# Reviewing a minibinder against a SprT-like domain protein

A tryptophan lies at the heart of a mostly helical site on the target, a SprT-like domain-containing protein from Bacteroidota. Around it, prolines and leucines share the surface with glutamates and arginines.

Target sequence: MNQVTRNQSILSKYIPEPAVPVISEWIYHFNFKLKIKKSRSTKYGDYRPPLPGTNHQITINNDLNKYAFLITLVHEIAHLLCWERHRNNVKPHGPEWKESFKELMRPMMRLQIFPDDVRTAIIGYMQDPGASSCSDEQLTRVLRRYDEKTGVVLLEILPVHAVFIFGKNRRFVKGAKRRSRIACKELETGRDYLFSPLSEVIPAEMQPVVARESV

Starting minibinder, 65 residues: GYEDDYEDYLRKKRIAELLKEADALEDEFARLQADPGATEEQKYEVIVRLAHAFLRYMREKNKRR

This is the structural model for those sequences.
Amino acid sequence: MNQVTRNQSILSKYIPEPAVPVISEWIYHFNFKLKIKKSRSTKYGDYRPPLPGTNHQITINNDLNKYAFLITLVHEIAHLLCWERHRNNVKPHGPEWKESFKELMRPMMRLQIFPDDVRTAIIGYMQDPGASSCSDEQLTRVLRRYDEKTGVVLLEILPVHAVFIFGKNRRFVKGAKRRSRIACKELETGRDYLFSPLSEVIPAEMQPVVARESV
Amino acid sequence: GYEDDYEDYLRKKRIAELLKEADALEDEFARLQADPGATEEQKYEVIVRLAHAFLRYMREKNKRR
């Protein structure tokens, strides 16, 4: 079995089928090594430019849904393209990266790969890249709808006072929103933490449906 | 110069032609997606042609070295 067939067989597990032949061609054209890695909590993907005697390298977490995987992959290929065009002479997410990302996304948008809600969120993101964090947050929220994780929800959807699990079985109580963060108290230690509203958490206790009160 | 301006005109014309080819392949893919009789092989072939057309477009656009 040749390398093209191997690449496509692997890609079909991680990205939507119409994108597979496109990404396969891009791997050869842009000449990069793609590594699919165990999930990292700090990043979804990474781009490393070549050193002498090495190739471009892109890594992507193995547990992303197919749409998130593809968008993350295009994000990292945009860094590669930007490096080939400009080396270290531009900002990593400046206008040059944004132009490259929009260009690479064109065939993905035209092949009708994305559900309507994802497509709309991508359009909004690309119309206002880096001018507002709301576009990044909206795209993230829409993409998470397609995750297959059972029992995991975004912290923002839990009611105040809900108990949830985060990290290595640490239990927290959701408190008030403070500017762009949510104050939460860890039950075992009594310590307070500020969480992102987009934190992935597991509800730890059932709440009675009729327990909504004026508070 | 004068010869550089004509070369740039020809380059832009080639880019426009490649974009028309890509647009036509995108339209053909959309028609195949809507056709219950279209095979997966037909769709795959159009996608590969689109991938090649897109890369030719990228090469032409990047020649402004």

Every structure here, and every gain, loss or tie, is computed rather than measured. Each variant is built on and compared with the parent, meaning the best design so far, and substitutions always refer to the binder.

## 1. M58L

With M58L, the binder is predicted to grip the target better. Met58, in binder helix 2, rests against target Leu81 and Glu103, whereas leucine lightly brushes these along with Phe30, Arg85 and Leu104. Its shorter, branched shape may fit this partly nonpolar patch more easily. In helix 1, binder Asp27 gains a salt bridge to target Arg110, while binder Glu26 loses one to target Arg106. M58L is carried forward.

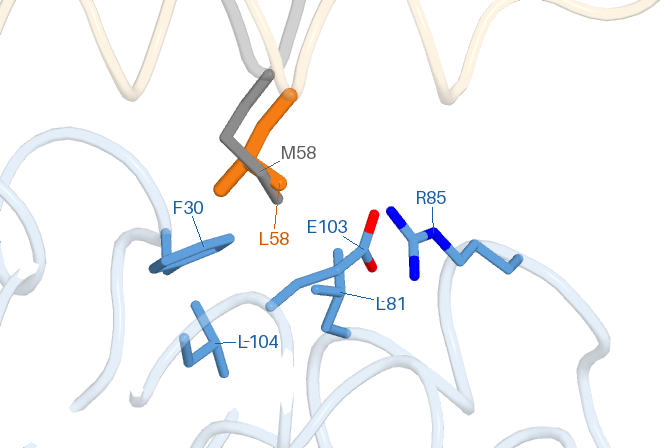
M58L beside target Phe30, Leu81, Arg85, Glu103 and Leu104, with the old side chain gray, the new one orange and target residues blue. Here and below, any dashes link polar atoms that lie close in one sampled model; a bond that most other predictions lack is treated as absent in the text.

## 2. D23S and L55Y

The variant with D23S and L55Y is modelled as on par with the parent, which stays. Ser23 in helix 1 only grazes target Arg106, where aspartate forms a salt bridge. In helix 2, Tyr55 keeps leucine's contact with target His29 but trades Glu25 and Trp26 for Phe30. Binder Glu26 regains its bridge to target Arg106, possibly in compensation, though the effects of the two substitutions cannot be separated.

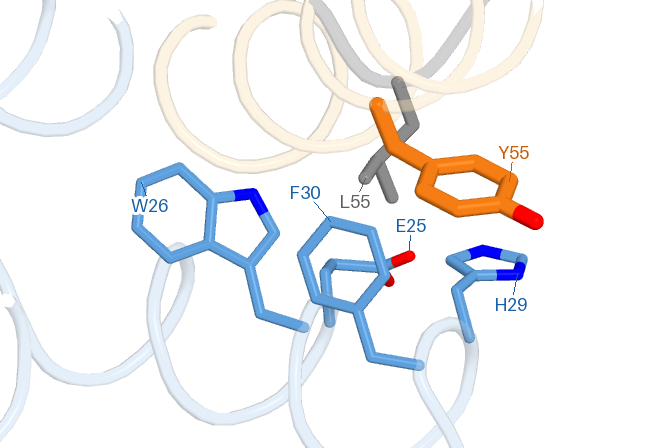
L55Y with target Glu25, Trp26, His29 and Phe30.

## 3. R59Q

What R59Q produces is essentially unaltered predicted binding. Gln59 in helix 2 still lies against target His29 but lacks arginine's hydrogen bond to it, and binder Leu55 picks up target Phe30. That hydrogen bond seems either minor or easily offset. The substitution is not kept.

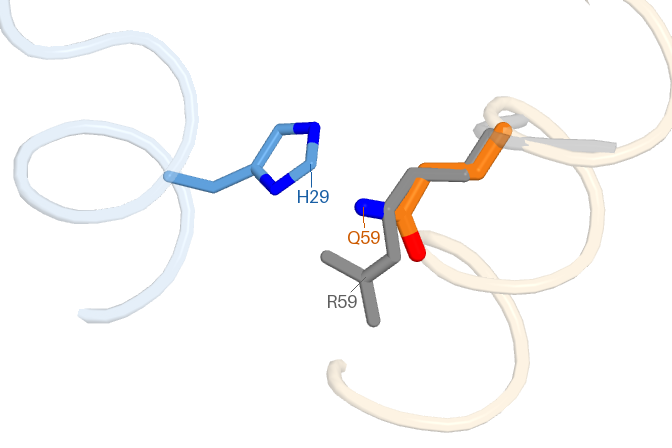
R59Q next to target His29.

## 4. D27W

Set against the parent, D27W is computed to be about equivalent. Asp27 in helix 1 pairs with target Arg110, while tryptophan finds no lasting contact. Binder Glu26 recovers its salt bridge to target Arg106, so one charge pair may stand in for another. The parent is unchanged.

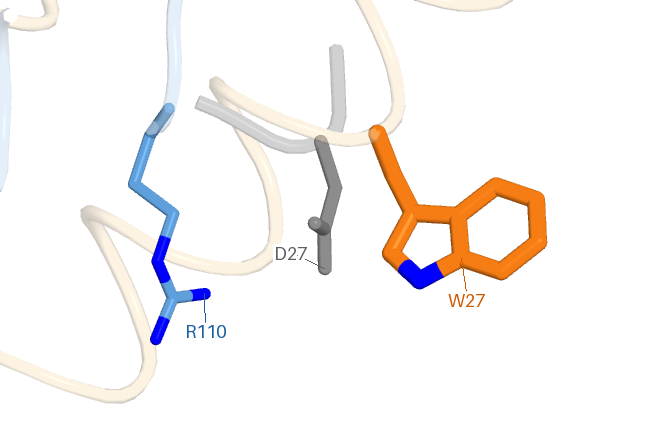
D27W near target Arg110.

## 5. L55A

With L55A, the binder is expected to hold the target more tightly. Alanine keeps leucine's contacts with target Glu25 and His29 but no longer reaches Trp26. Binder Val48 and Ala51 now meet target Pro21, although other contacts go, including the hydrogen bond from binder Tyr44 to target Gln8. Less bulk may let helix 2 settle more comfortably. L55A joins M58L in the parent.

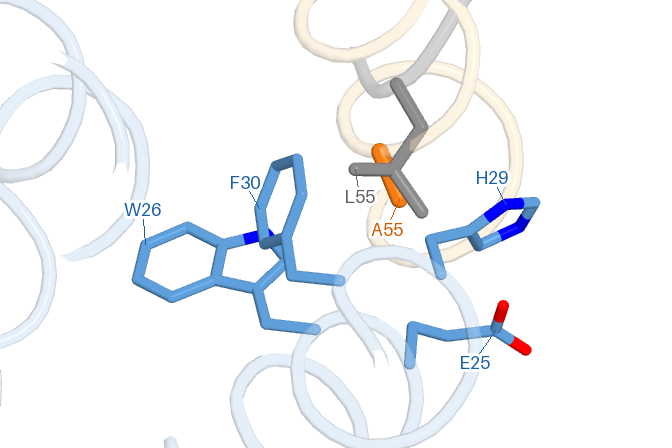
L55A with target Glu25, Trp26, His29 and Phe30.

## 6. A55L and K61L

The variant with A55L and K61L is predicted to be far looser than the parent, and it cannot be placed reliably on the target. In the parent, Ala55 touches target Glu25 and His29, while binder Lys61 forms salt bridges with target Glu99 and Glu103 and a backbone hydrogen bond with Arg85. Earlier designs dock with Leu55, so suspicion falls mainly on removing the positive charge beside those glutamates. Both substitutions are dropped.

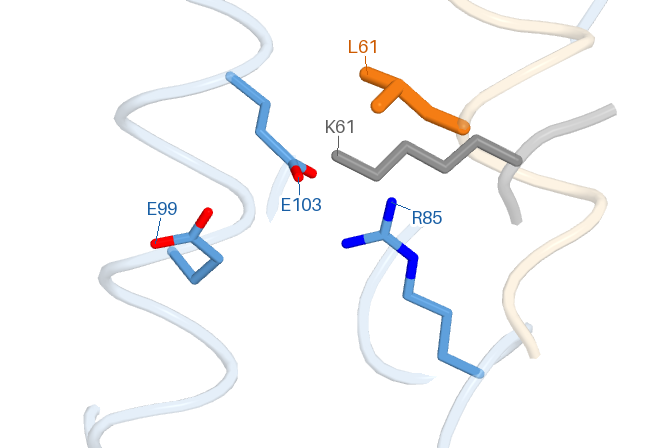
K61L with target Arg85, Glu99 and Glu103.

## 7. N62E

What N62E yields is much weaker modelled binding. Asn62, at the end of binder helix 2, sits against target Leu81. Glutamate instead lies against target Glu84, and repulsion between the acids is a plausible cause. Binder Lys61 also loses its packing against target Glu103. Asn62 stays.

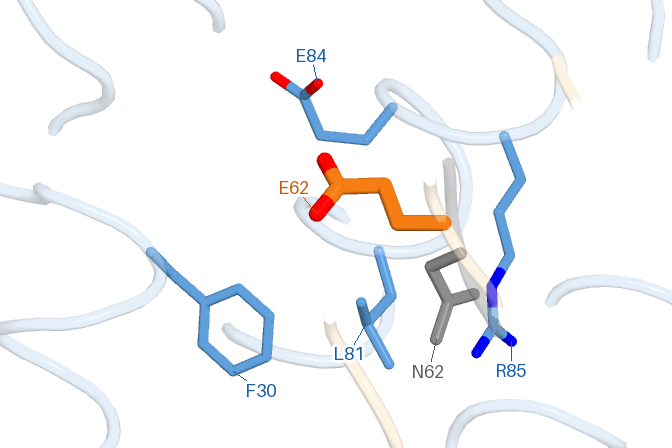
N62E among target Phe30, Leu81, Glu84 and Arg85.

## 8. E26W

Compared with the parent, E26W comes out roughly level in the prediction. Glu26 in helix 1 bridges to target Arg106 and Arg110, whereas tryptophan spreads over Pro107, Arg110 and Leu111. Binder Asp23 loses its salt bridge too. New nonpolar contact may make up for the missing charge pairs, but the substitution is not adopted.

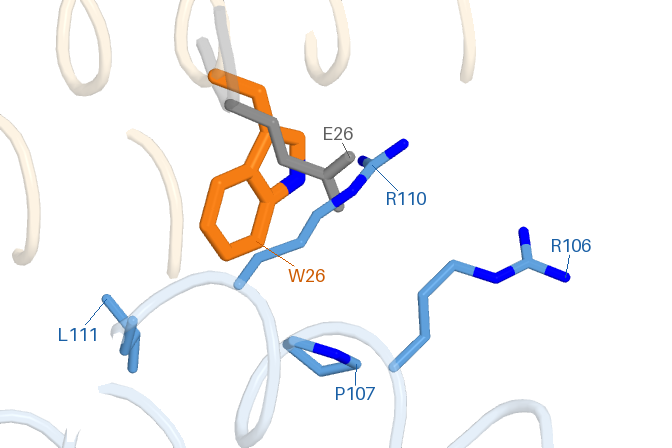
E26W with target Arg106, Pro107, Arg110 and Leu111.

## 9. L58M

With L58M, the predicted grip on the target weakens. In this parent, Leu58 nestles against target Trp26, Phe30 and Glu103. Methionine gives up Trp26 and reaches Leu81 and Leu104, while binder Ala51 parts from target Pro21. Leucine is now preferred in two backgrounds, probably for its shape since both residues are hydrophobic, and it remains.

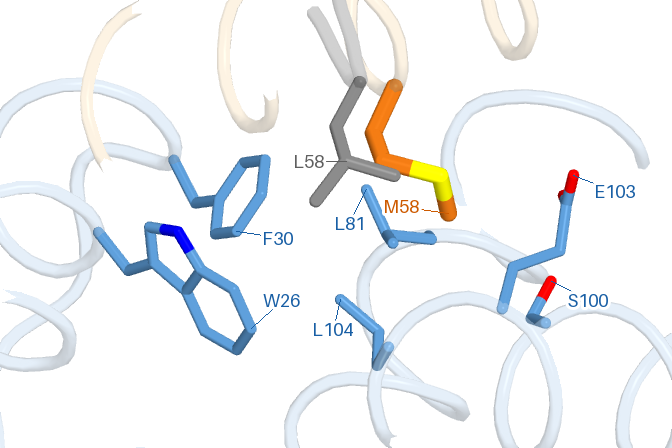
L58M among target Trp26, Phe30, Leu81, Glu103 and Leu104.

## 10. V48M and R64K

The variant with V48M and R64K is expected to bind about as well as the parent. Met48 in helix 2 touches target Pro21, just as valine does. In the binder's tail, Lys64 lets go of target Glu84, Arg85 and Arg87, which also removes a like-charge approach to Arg87. These tail contacts appear to bring little net benefit. Neither substitution is kept.

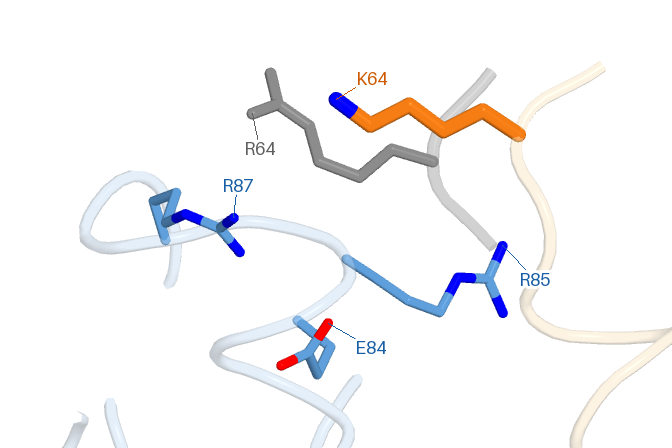
R64K with target Glu84, Arg85 and Arg87.

## 11. Y44N and A51R

What Y44N and A51R produce together is far weaker computed binding, with no dependable docked structure. In the parent's helix 2, Tyr44 leans on target Pro21, and binder Ala51 tucks against target Pro21 and Val22. Asparagine removes an aromatic surface, and arginine probably overfills a close nonpolar contact. Either could be responsible, and both are discarded.

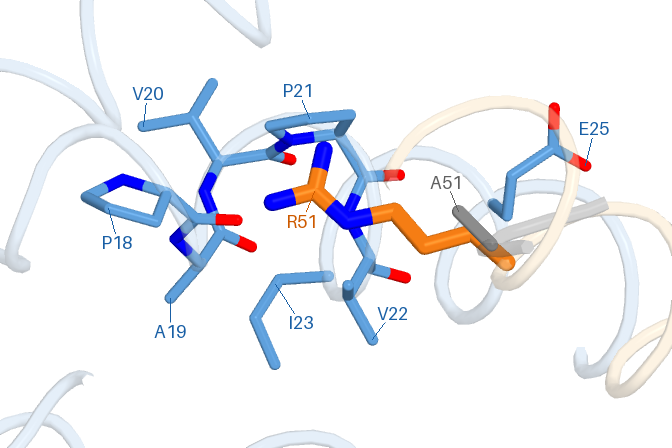
A51R, laid onto the earlier design's pose, near target Pro18, Pro21, Val22 and Glu25.

## 12. Y44D

Relative to the parent, Y44D is predicted to bind less well. Aspartate makes no stable contact where tyrosine covers target Pro21, and binder Val48 loses that proline as well. Aromatic rings stack favorably against proline, an interaction that a small charged side chain is unlikely to replace. Tyr44 is retained.

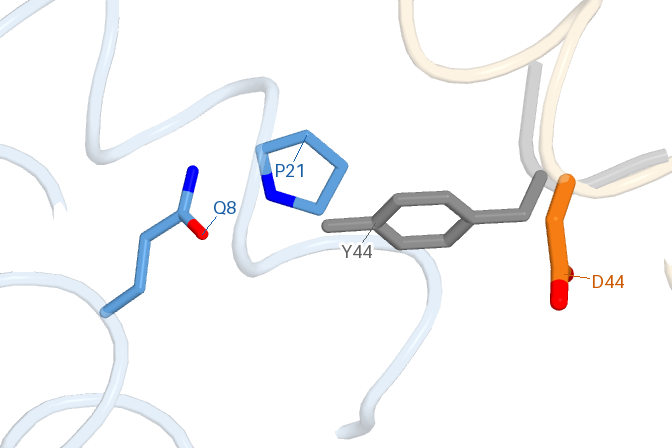
Y44D with target Gln8 and Pro21.

## 13. I47T

With I47T, the binder is modelled as holding the target less firmly. Ile47 in helix 2 spans target Pro18, Pro21 and Leu111, while the smaller, more polar threonine reaches only Pro21. New hydrogen bonds, from binder Ala51 and His52 to target Trp26 and His29 respectively, apparently do not repay the lost hydrophobic cover. Ile47 stays.

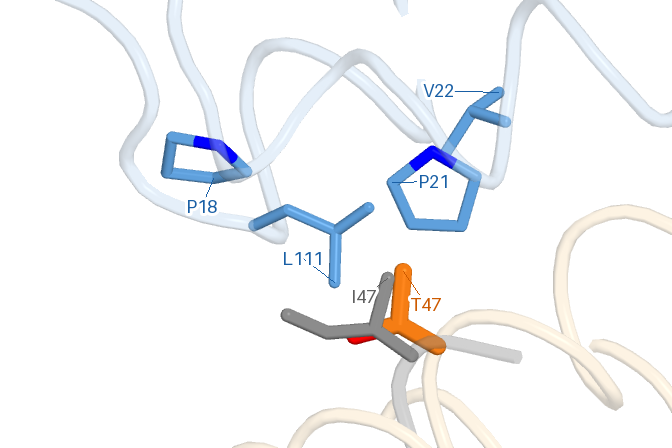
I47T among target Pro18, Pro21, Val22 and Leu111.

## 14. E26H and L58D

The variant with E26H and L58D is computed to be much looser than the parent and has no trustworthy placement. Histidine removes the acid facing target Arg106 and Arg110. Aspartate puts a charge where leucine meets target Trp26, Phe30 and Glu103. Burying an acid beside another acid looks costly, but this variant cannot tell the two substitutions apart, and neither is kept.

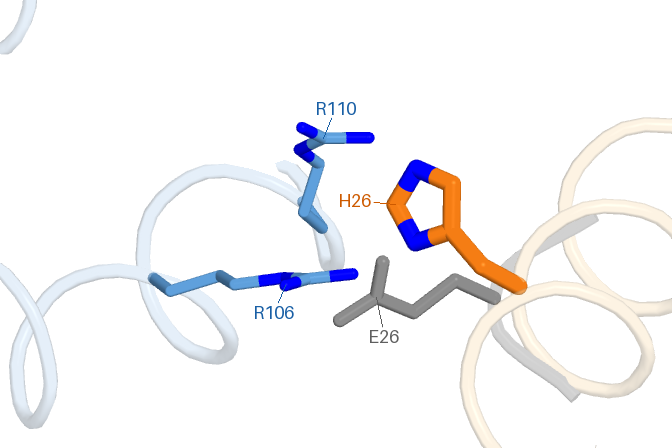
E26H, laid onto the earlier design's pose, with target Arg106 and Arg110.

## 15. E26D

What E26D brings is far weaker predicted binding, even though aspartate keeps the salt bridges to target Arg106 and Arg110. Some contacts appear elsewhere, but binder Ile47, Val48 and Leu50 lose target Pro18, Pro21 and Leu111, respectively. The shorter acid may pull the binder out of position to reach the arginines. Since tryptophan is tolerated here, reach seems to matter more than charge. Glu26 remains.

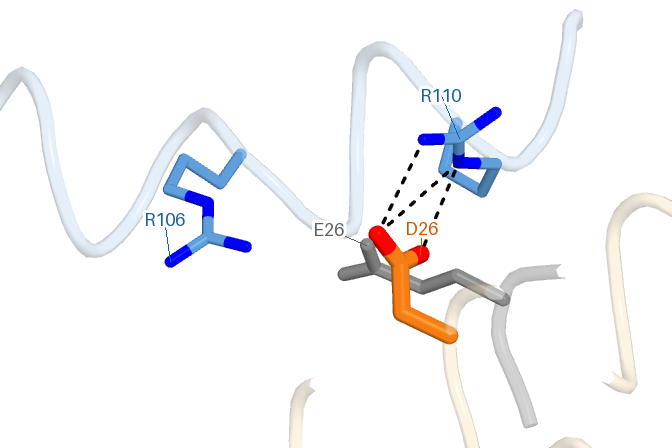
E26D with target Arg106 and Arg110.

## 16. A22I and F29Y

Set against the parent, A22I with F29Y is predicted to bind better. In helix 1, Ile22 just reaches target Arg106, where alanine has no lasting contact, and binder Tyr29 rests on target Leu111 as phenylalanine does. Binder Leu58 adds target Leu104, while binder Arg64 loses its packing against the target. These modest shifts neither explain the gain clearly nor single out one substitution. Both are carried forward.

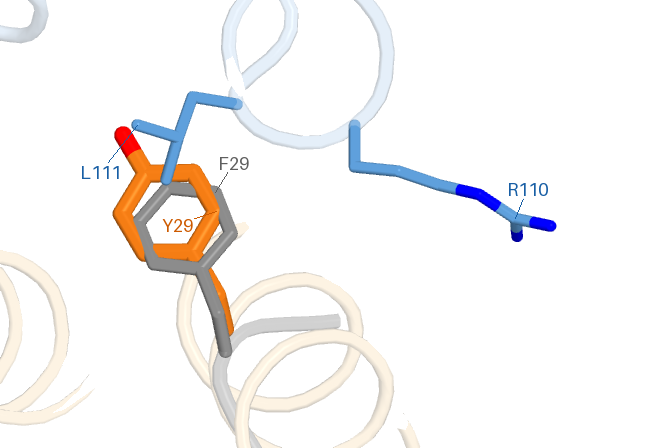
F29Y beside target Arg110 and Leu111.

## 17. H52Y

With H52Y, the binder is expected to grip the target less well. His52 in helix 2 lies against target Glu25 and hydrogen bonds to it, whereas tyrosine only skims it. The longer side chain probably carries its hydroxyl past a useful bonding position. His52 is retained.

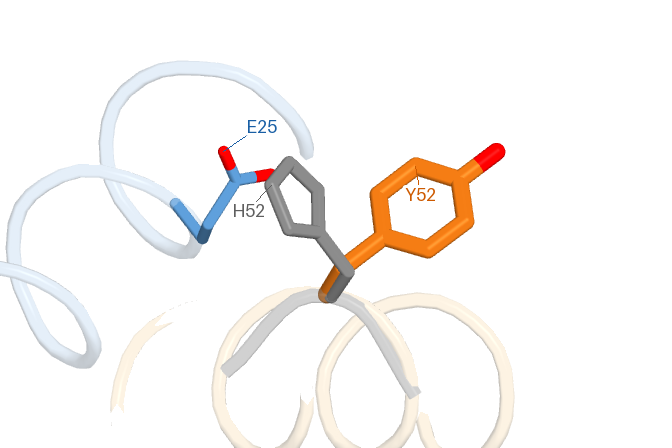
H52Y next to target Glu25.

## 18. A51K and F54Y

The variant with A51K and F54Y is predicted to be far looser than the parent, and its position on the target is uncertain. In the parent's helix 2, Ala51 fits against target Pro21, Val22 and Glu25, while binder Phe54 lies on target Trp26, Glu103, Arg106 and Pro107. Lysine may be too long for alanine's place, which would agree with the earlier variant carrying Arg51. Tyrosine's added hydroxyl could also be hard to accommodate, so the loss cannot be pinned on either substitution. Neither is kept.

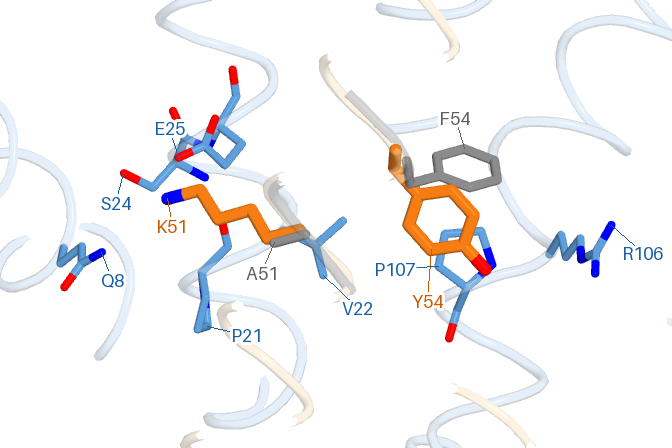
F54Y and A51K, laid onto the earlier design's pose, with target Pro21, Val22, Glu25, Arg106 and Pro107.

## The resulting design

The best design overall is variant 16, which carries A22I, F29Y, L55A and M58L. It ranks far above the start in predicted binding, and its interface is modelled with confidence.

Final sequence: GYEDDYEDYLRKKRIAELLKEIDALEDEYARLQADPGATEEQKYEVIVRLAHAFARYLREKNKRR

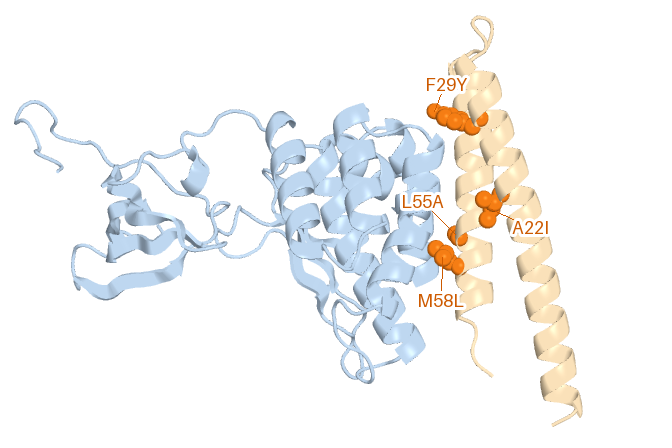
The whole final complex, with the target pale blue, the binder pale orange and side chains that differ from the start as orange spheres.

## What this target wants from a binder

The predictions favor a largely hydrophobic face on binder helix 2. At one end, an aromatic Tyr44 and a fully nonpolar Ile47 cover the patch around target Pro21. Toward the other, leucine is preferred over methionine at binder position 58, against target Trp26 and Phe30. Binder Phe54 lies between them, on target Trp26 and Pro107. Alanine beats leucine at position 55 and probably suits 51, although 51 and 54 are varied only in paired substitutions.

Among the binder's polar residues, the models favor His52 for its hydrogen bond to target Glu25 and, by inference, a positive Lys61 beside target Glu103. On helix 1, position 26 appears to need reach toward target Arg110, which glutamate and tryptophan both supply, and binder Ile22 and Tyr29 are favored as a pair. Binder positions 23, 27, 48, 59 and 64 look more permissive.

The predictions argue against small polar residues at binder positions 44 and 47, tyrosine at 52, aspartate at 26, and an acid at 62 beside target Glu84. On the less direct evidence of paired substitutions, they also discourage long charged side chains at 51, an acid at 58 and loss of the positive charge at 61.